# Minibinder substitutions against an Armatimonadota DRTGG domain-containing protein

Target sequence: MRWSDLVAALDATEAVSAPDFEFENCAAADLLSDILGTDKEDFVILTGQASPQAIRTAIAVGALGMVVVRGKHLPAETIALAENHGVPLAVTRLRMFETCVTAGEHLWTSPSIKS

Starting binder, 65 residues: MSKVERAREILRRLKAAGNYTREAIKEALGLLANDENNEIIALIEAVPDPERRLRNAERFIEALQ

Here is the predicted structure of the unmutated complex.
């Protein structure tokens, strides 16, 4: 799945944009402990966390990008940290359940559109 | 040499020596301890898999720059 497709599917606003990329999985978590416990590769984080520490945690686990749910306000420090480290960062107004369902529909049922 | 650079150097030496123990990682990350970092440091130290624990520590150090 492409990052740009996820952003579009979630009607998300990019707070930090980056060149488009492909990813294979999502990890949904609201606790830093659950984010750090992620045993996945090539993944995007879906989280309710808007703090700079969430960005540091995403970098520590090697996440490819992060989507913040519920339309949360992103502090300037969070945006700056993500920008300085080249972490794609977007916000969706969707709540966590709808965000996960939407991401799962695209990841697991529609790998490509045409040959 | 900054605390971040010292921590990175310690991790490089641990990786070269194959020493991925929790205690060795704690020594390196302890240089970075403060009110902001302490939770993330503790969580990294608690990662069960030694190789993942080391990778998480290395990436966290990069995120402090």
């Amino acid at each position: 799945m492409r990052w740009s497709d996820l952003v579009a599917a979630l009607d998300a606003t990019e707070a930090v944009s980056a060149p488009d990329f492909e990813f294979e999985n999502c990890a949904a978590a609201d606790l830093l402990s659950d984010i750090l416990g992620t045993d996945k590769e090539d993944f995007v984080i879906l989280t309710g966390q808007a703090s700079p520490q969430a960005i540091r945690t995403a970098i520590a686990v090697g996440a490819l990008g992060m989507v913040v749910v519920r339309g949360k306000h992103l502090p300037a420090e969070t945006i700056a940290l993500a920008e300085n480290h080249g972490v794609p960062l977007a916000v969706t107004r969707l709540r966590m359940f709808e965000t996960c369902v939407t991401a799962g529909e695209h990841l697991w049922t529609s790998p490509s559109i045409k040959s | 040499m900054s605390k971040v650079e010292r921590a990175r150097e310690i991790l490089r030496r641990l990786k070269a020596a194959g020493n991925y123990t929790r205690e060795a990682i704690k020594e390196a990350l302890g240089l970075l301890a403060n009110d902001e970092n302490n939770e993330i440091i503790a969580l990294i130290e608690a990662v069960p898999d030694p190789e993942r624990r080391l990778r998480n520590a290395e990436r966290f150090i990069e995120a402090l720059q």

The target, a DRTGG domain-containing protein from an Armatimonadota bacterium, offers a largely helical site around S33, L36, Q53, R56, I59 and A60. The starting binder meets it mainly with helices 3 and 4, and binder loop residue E36 forms a salt bridge with target R56. All structures and binding outcomes here are predictions, unsupported by affinity measurements. Each round modifies the incumbent, the best design so far, and is compared with it.

## 1. Positions 43 and 56

With L43->H and N56->Y, the modelled interface improves greatly, and both are retained. On binder helix 4, N56 only grazes target L36, A60 and V61, whereas tyrosine rests against them and hydrogen-bonds to the target T38 backbone. On helix 3, H43 keeps leucine's contacts with target S33 and L36 but loses L32. Binder R59 gains a hydrogen bond to the target A60 backbone, while binder I44 and R52 lose contact with target L36. An aromatic ring covering a nonpolar patch plausibly helps, although neither substitution is isolated.

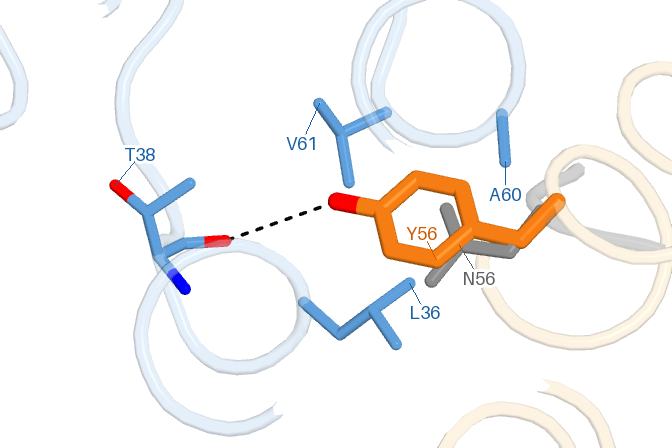
N56->Y beside target L36, T38, A60 and V61, with the old side chain gray, the new one orange and target residues blue. Each close-up shows one of several predicted models, with close polar atoms joined by dashes; the discussion ignores those that don't recur across predictions.

## 2. Positions 51 and 63

The modelled interface improves with E51->K and A63->T, both on helix 4, and the pair is carried forward. Position 51 has no persistent target contact before or after. T63 preserves alanine's backbone hydrogen bond to target R56 and its packing against R56 and I59, and adds a hydrogen bond to R56. Threonine's hydroxyl is a likely contributor, though the charge reversal at 51 could also matter.

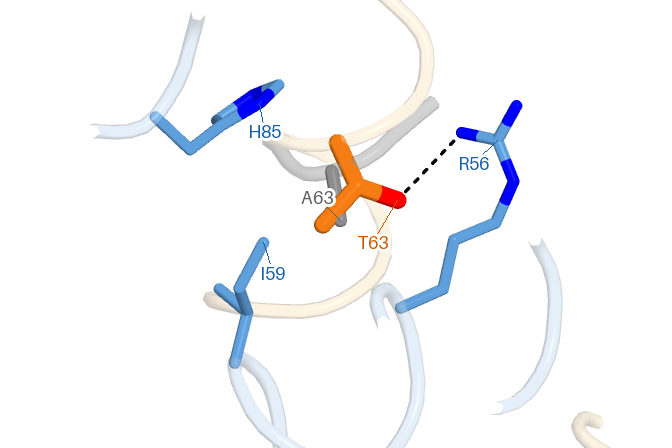
A63->T with target R56, I59 and H85.

## 3. Positions 37, 40 and 44

Combining N37->Y, I40->M and I44->K on helix 3 makes the modelled interface deteriorate sharply. In the incumbent, I40 lies against target Q53, N37 brushes it, and I44 brushes target L36. The variant cannot be placed reliably. Added bulk near Q53 or a charge beside nonpolar L36 might be responsible.

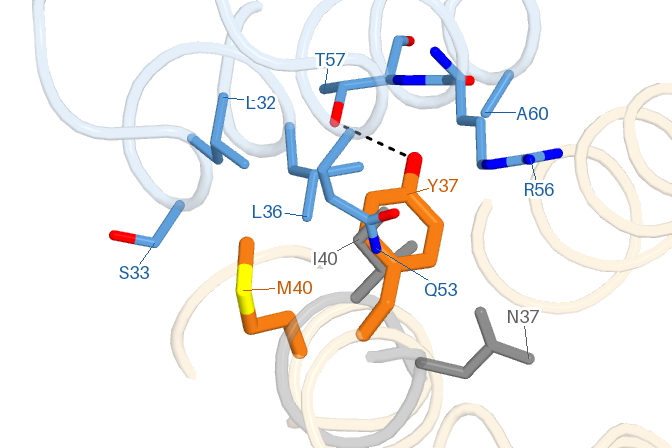
I40->M and N37->Y near target L36, Q53, R56 and T57.

## 4. Positions 39 and 56

After E39->A and Y56->D, the modelled interface deteriorates severely, leaving no dependable binding geometry. E39, on helix 3, only skims target L32 in the incumbent, while Y56 covers target L36, A60 and V61. Replacing that ring with a short, charged side chain is the likelier cause, since burying a carboxylate against nonpolar groups is costly.

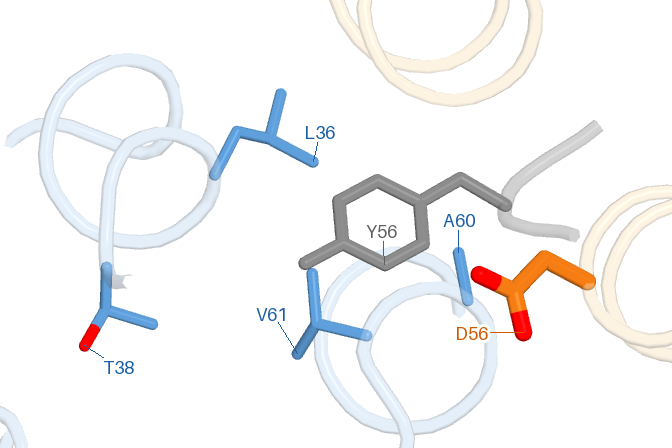
Y56->D with target L36, T38, A60 and V61.

## 5. Positions 36, 59 and 64

E36->L, R59->M and L64->Y together cause a large deterioration of the modelled interface. In the incumbent, E36 makes a backbone hydrogen bond with target Q53, and loop residue L64 leans on target R56. Binder R59 lies over target I59 and A60 and hydrogen-bonds to the A60 backbone, which a methionine side chain cannot do. The variant's placement is too uncertain to separate these effects.

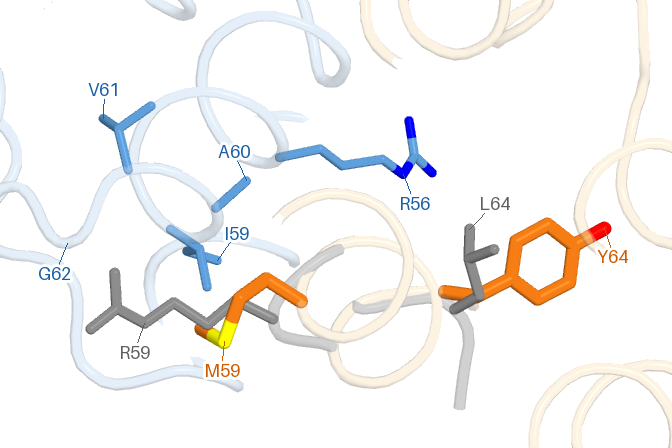
R59->M and L64->Y near target R56, I59 and A60.

## 6. Position 36

Under E36->F alone, the modelled interface deteriorates greatly. The backbone hydrogen bond with target Q53 disappears, and phenylalanine makes only glancing contact there. The ring may displace the binder loop, or the loss of negative charge near target R56 may matter.

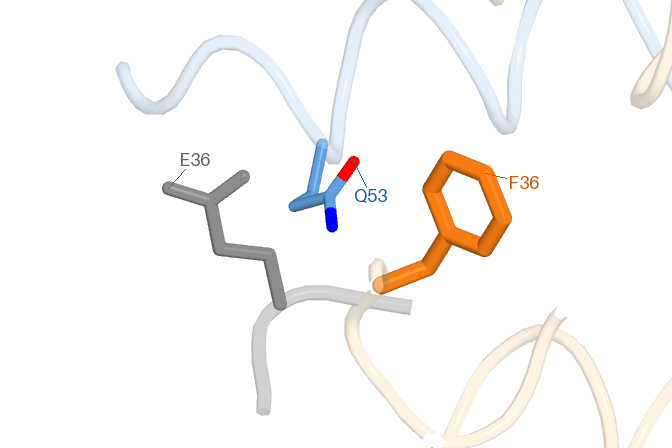
E36->F beside target Q53.

## 7. Positions 63 and 64

The substitutions T63->A and L64->M make the modelled interface deteriorate sharply. Alanine keeps the backbone hydrogen bond and the packing at target R56 and I59, but loses threonine's additional hydrogen bond to R56. Methionine touches target R56 as leucine does. The result agrees with round 2 in suggesting a role for the hydroxyl, though methionine may share the cost.

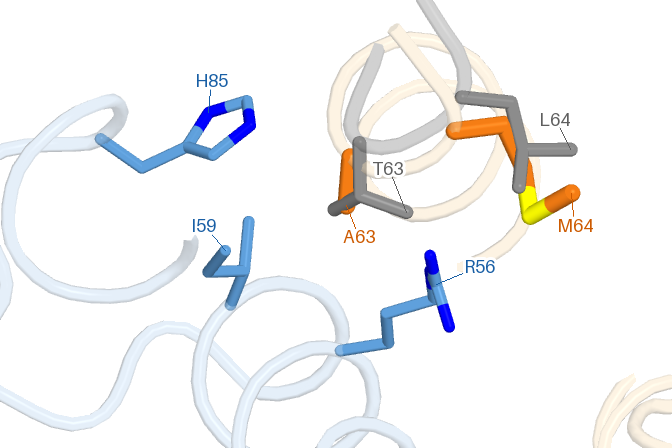
T63->A and L64->M with target R56, I59 and H85.

## 8. Position 40

With I40->L, the modelled interface improves, giving a new incumbent. This helix 3 side chain shifts its contact from target Q53 to R56. Leucine has the same size as isoleucine but branches farther from the backbone, which may suit both the binder helix and the neighboring target surface.

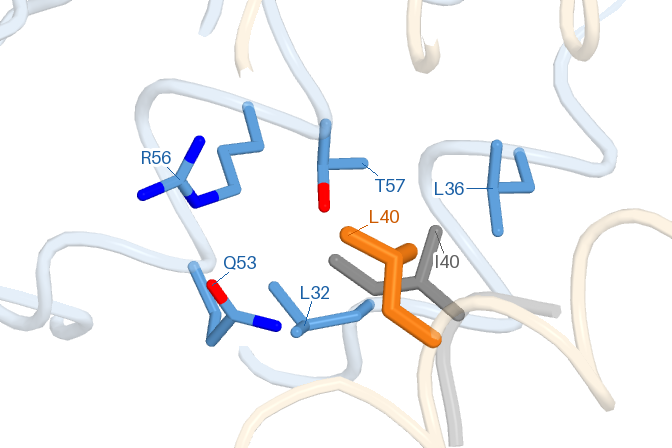
I40->L near target L36, Q53, R56 and T57.

## 9. Positions 40 and 43

The modelled interface deteriorates when L40->M is paired with H43->L. Position 40 trades target R56 for T57. Leucine at 43 regains target L32 while keeping S33 and L36, and binder I44 loses its contact with target L36. The extra nonpolar contact at 43 does not compensate, and either substitution could account for the decline.

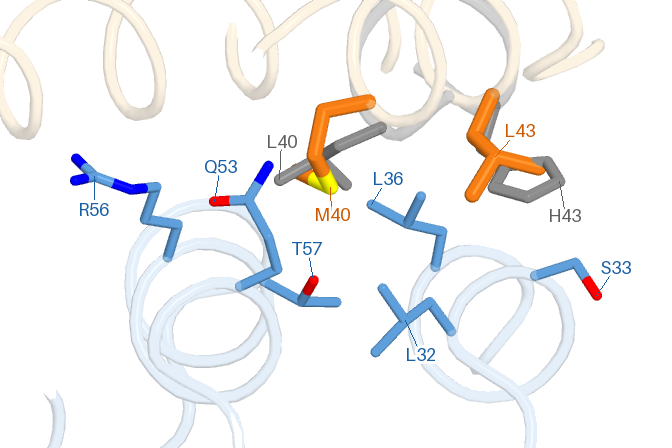
L40->M and H43->L near target L32, S33, L36, R56 and T57.

## 10. Position 38

N38->S leaves the modelled interface essentially unchanged, and the incumbent stays. Neither small polar residue at this helix 3 position holds a target contact, which may explain the tolerance. Binder L40 picks up contact with target Q53 without evident benefit.

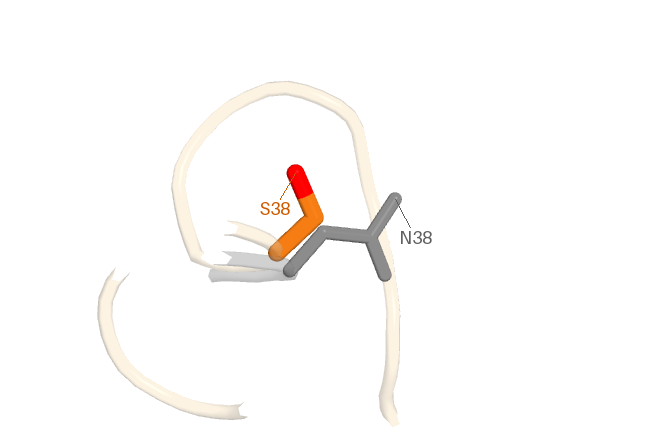
N38->S, with no target residue close enough to be drawn.

## 11. Positions 14, 33 and 54

With L14->Y, A33->R and L54->F, the modelled interface improves, and all three are retained. They sit in helix 1, a loop and helix 4, respectively, and none engages the target steadily before or after. Binder L40 moves from target R56 to Q53. The contacts do not explain the gain, which might arise within the binder's own fold.

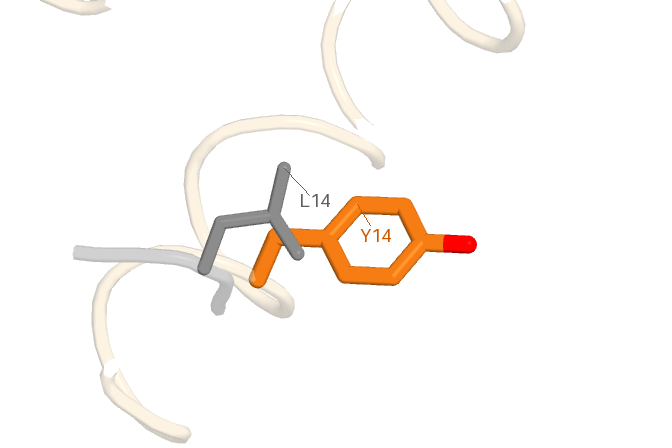
L14->Y, with no target residue near enough to be shown.

## 12. Positions 37 and 44

N37->Q and I44->R produce a steep deterioration of the modelled interface, and the binder's position becomes uncertain. In the incumbent, N37 grazes target Q53 and I44 sits against target L36. As in round 3, a positive charge beside that leucine may be unfavorable, but both variants also alter position 37.

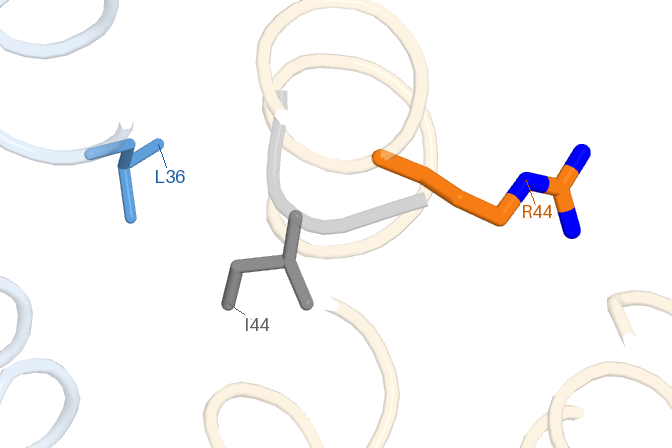
I44->R beside target L36.

## 13. Positions 52, 56 and 64

The modelled interface deteriorates heavily with R52->N, Y56->P and L64->E, and no reliable complex emerges. In the incumbent, R52 on helix 4 hydrogen-bonds to the target T38 backbone, Y56 covers target L36, A60 and V61, and L64 contacts target R56. Asparagine has less reach, proline removes the ring and may distort the helix, and glutamate reduces nonpolar surface. Any of these could contribute.

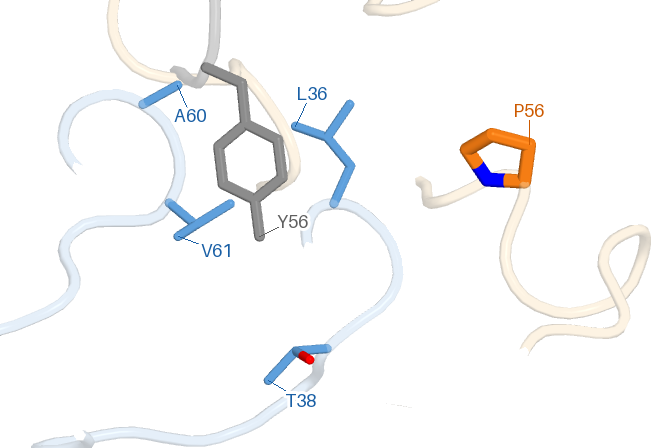
Y56->P, laid onto the earlier design's pose, with target L36, T38, A60 and V61.

## 14. Positions 36, 40 and 63

Given E36->F, L40->I and T63->I, the modelled interface deteriorates greatly, with no trustworthy placement. The incumbent's E36 and L40 both engage target Q53, and their replacements are residues already disfavored in rounds 6 and 8. Isoleucine at 63 keeps threonine's branching but lacks a hydroxyl for target R56, so all three changes are suspect.

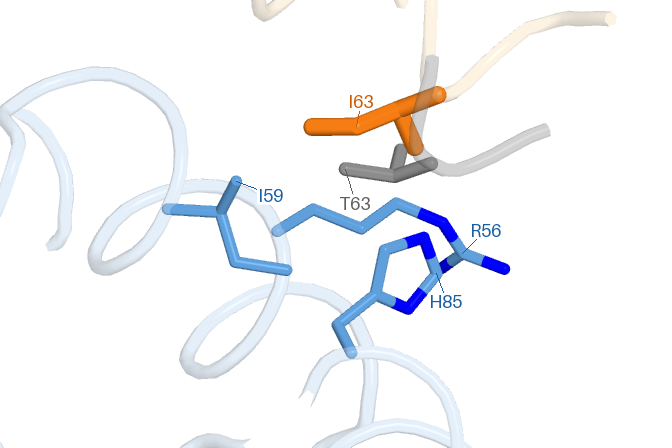
T63->I with target R56, I59 and H85.

## 15. Position 59

R59->E alone makes the modelled interface deteriorate sharply. Glutamate still touches target A60 but loses both the contact with target I59 and the hydrogen bond to the A60 backbone. Arginine probably suits this position because it combines a long aliphatic stem with donors for a backbone carbonyl, a pairing that glutamate and the methionine of round 5 both lack.

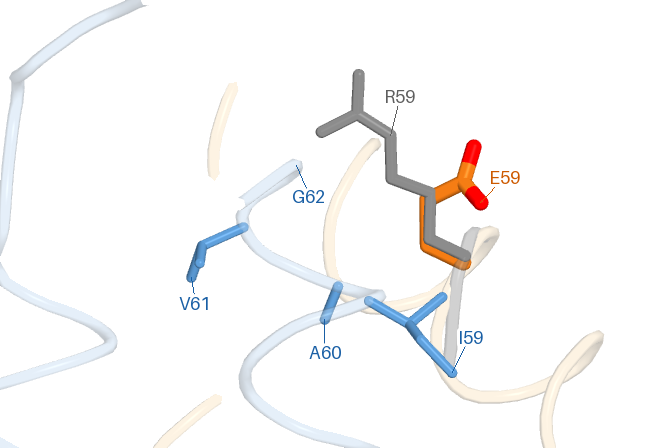
R59->E near target I59, A60, V61 and G62.

## 16. Positions 36, 47 and 60

Following E36->R, V47->F and F60->D, the modelled interface deteriorates severely, and the binding geometry is unresolved. In the incumbent, E36 makes a backbone hydrogen bond with target Q53, loop residue V47 brushes target L36, and F60 on helix 4 lies against target R56. Aspartate could in principle pair with that arginine, but losing the ring, reversing the charge at 36 or crowding position 47 may outweigh this.

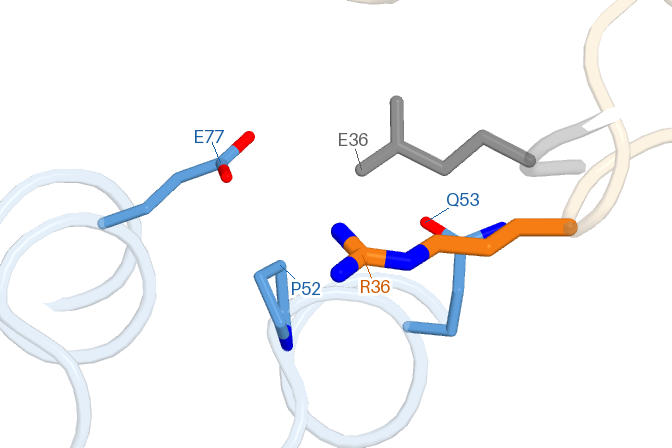
E36->R, laid onto the earlier design's pose, with target P52, Q53 and E77.

## The best design

The round 11 design is best overall, with a confidently predicted interface that improves greatly on the start. It carries L14->Y, A33->R, I40->L, L43->H, E51->K, L54->F, N56->Y and A63->T.

Final sequence: MSKVERAREILRRYKAAGNYTREAIKEALGLLRNDENNELIAHIEAVPDPKRRFRYAERFIETLQ

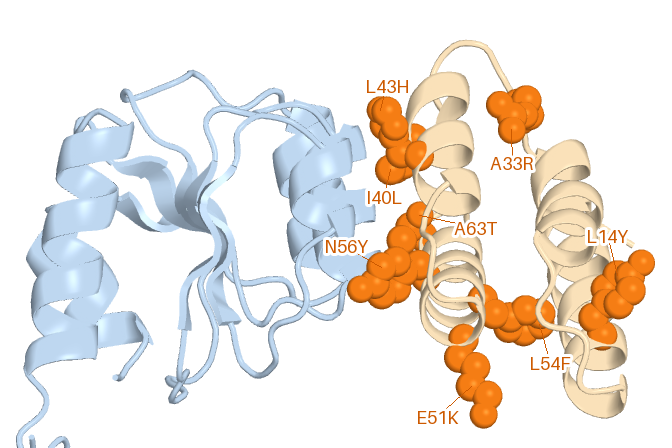
The final complex, with the target pale blue, the binder pale orange and side chains that differ from the start as orange spheres.

## What the predictions favor

Binder helix 4 carries much of the interface. The predictions favor tyrosine at 56 over target L36, A60 and V61, and arginines at 52 and 59 reaching the target T38 and A60 backbones. Around target R56, they favor a small hydroxyl-bearing residue at 63, flanked by nonpolar F60 and L64. Binder E36 and L40 engage target Q53, while H43 and I44 cover target L36.

Single substitutions support leucine over isoleucine at 40 and argue against phenylalanine at 36 and glutamate at 59. The other preferences rest on combined changes and are less certain. They suggest avoiding aspartate or proline at 56, positive charge at 44, aspartate at 60 and loss of the hydroxyl at 63.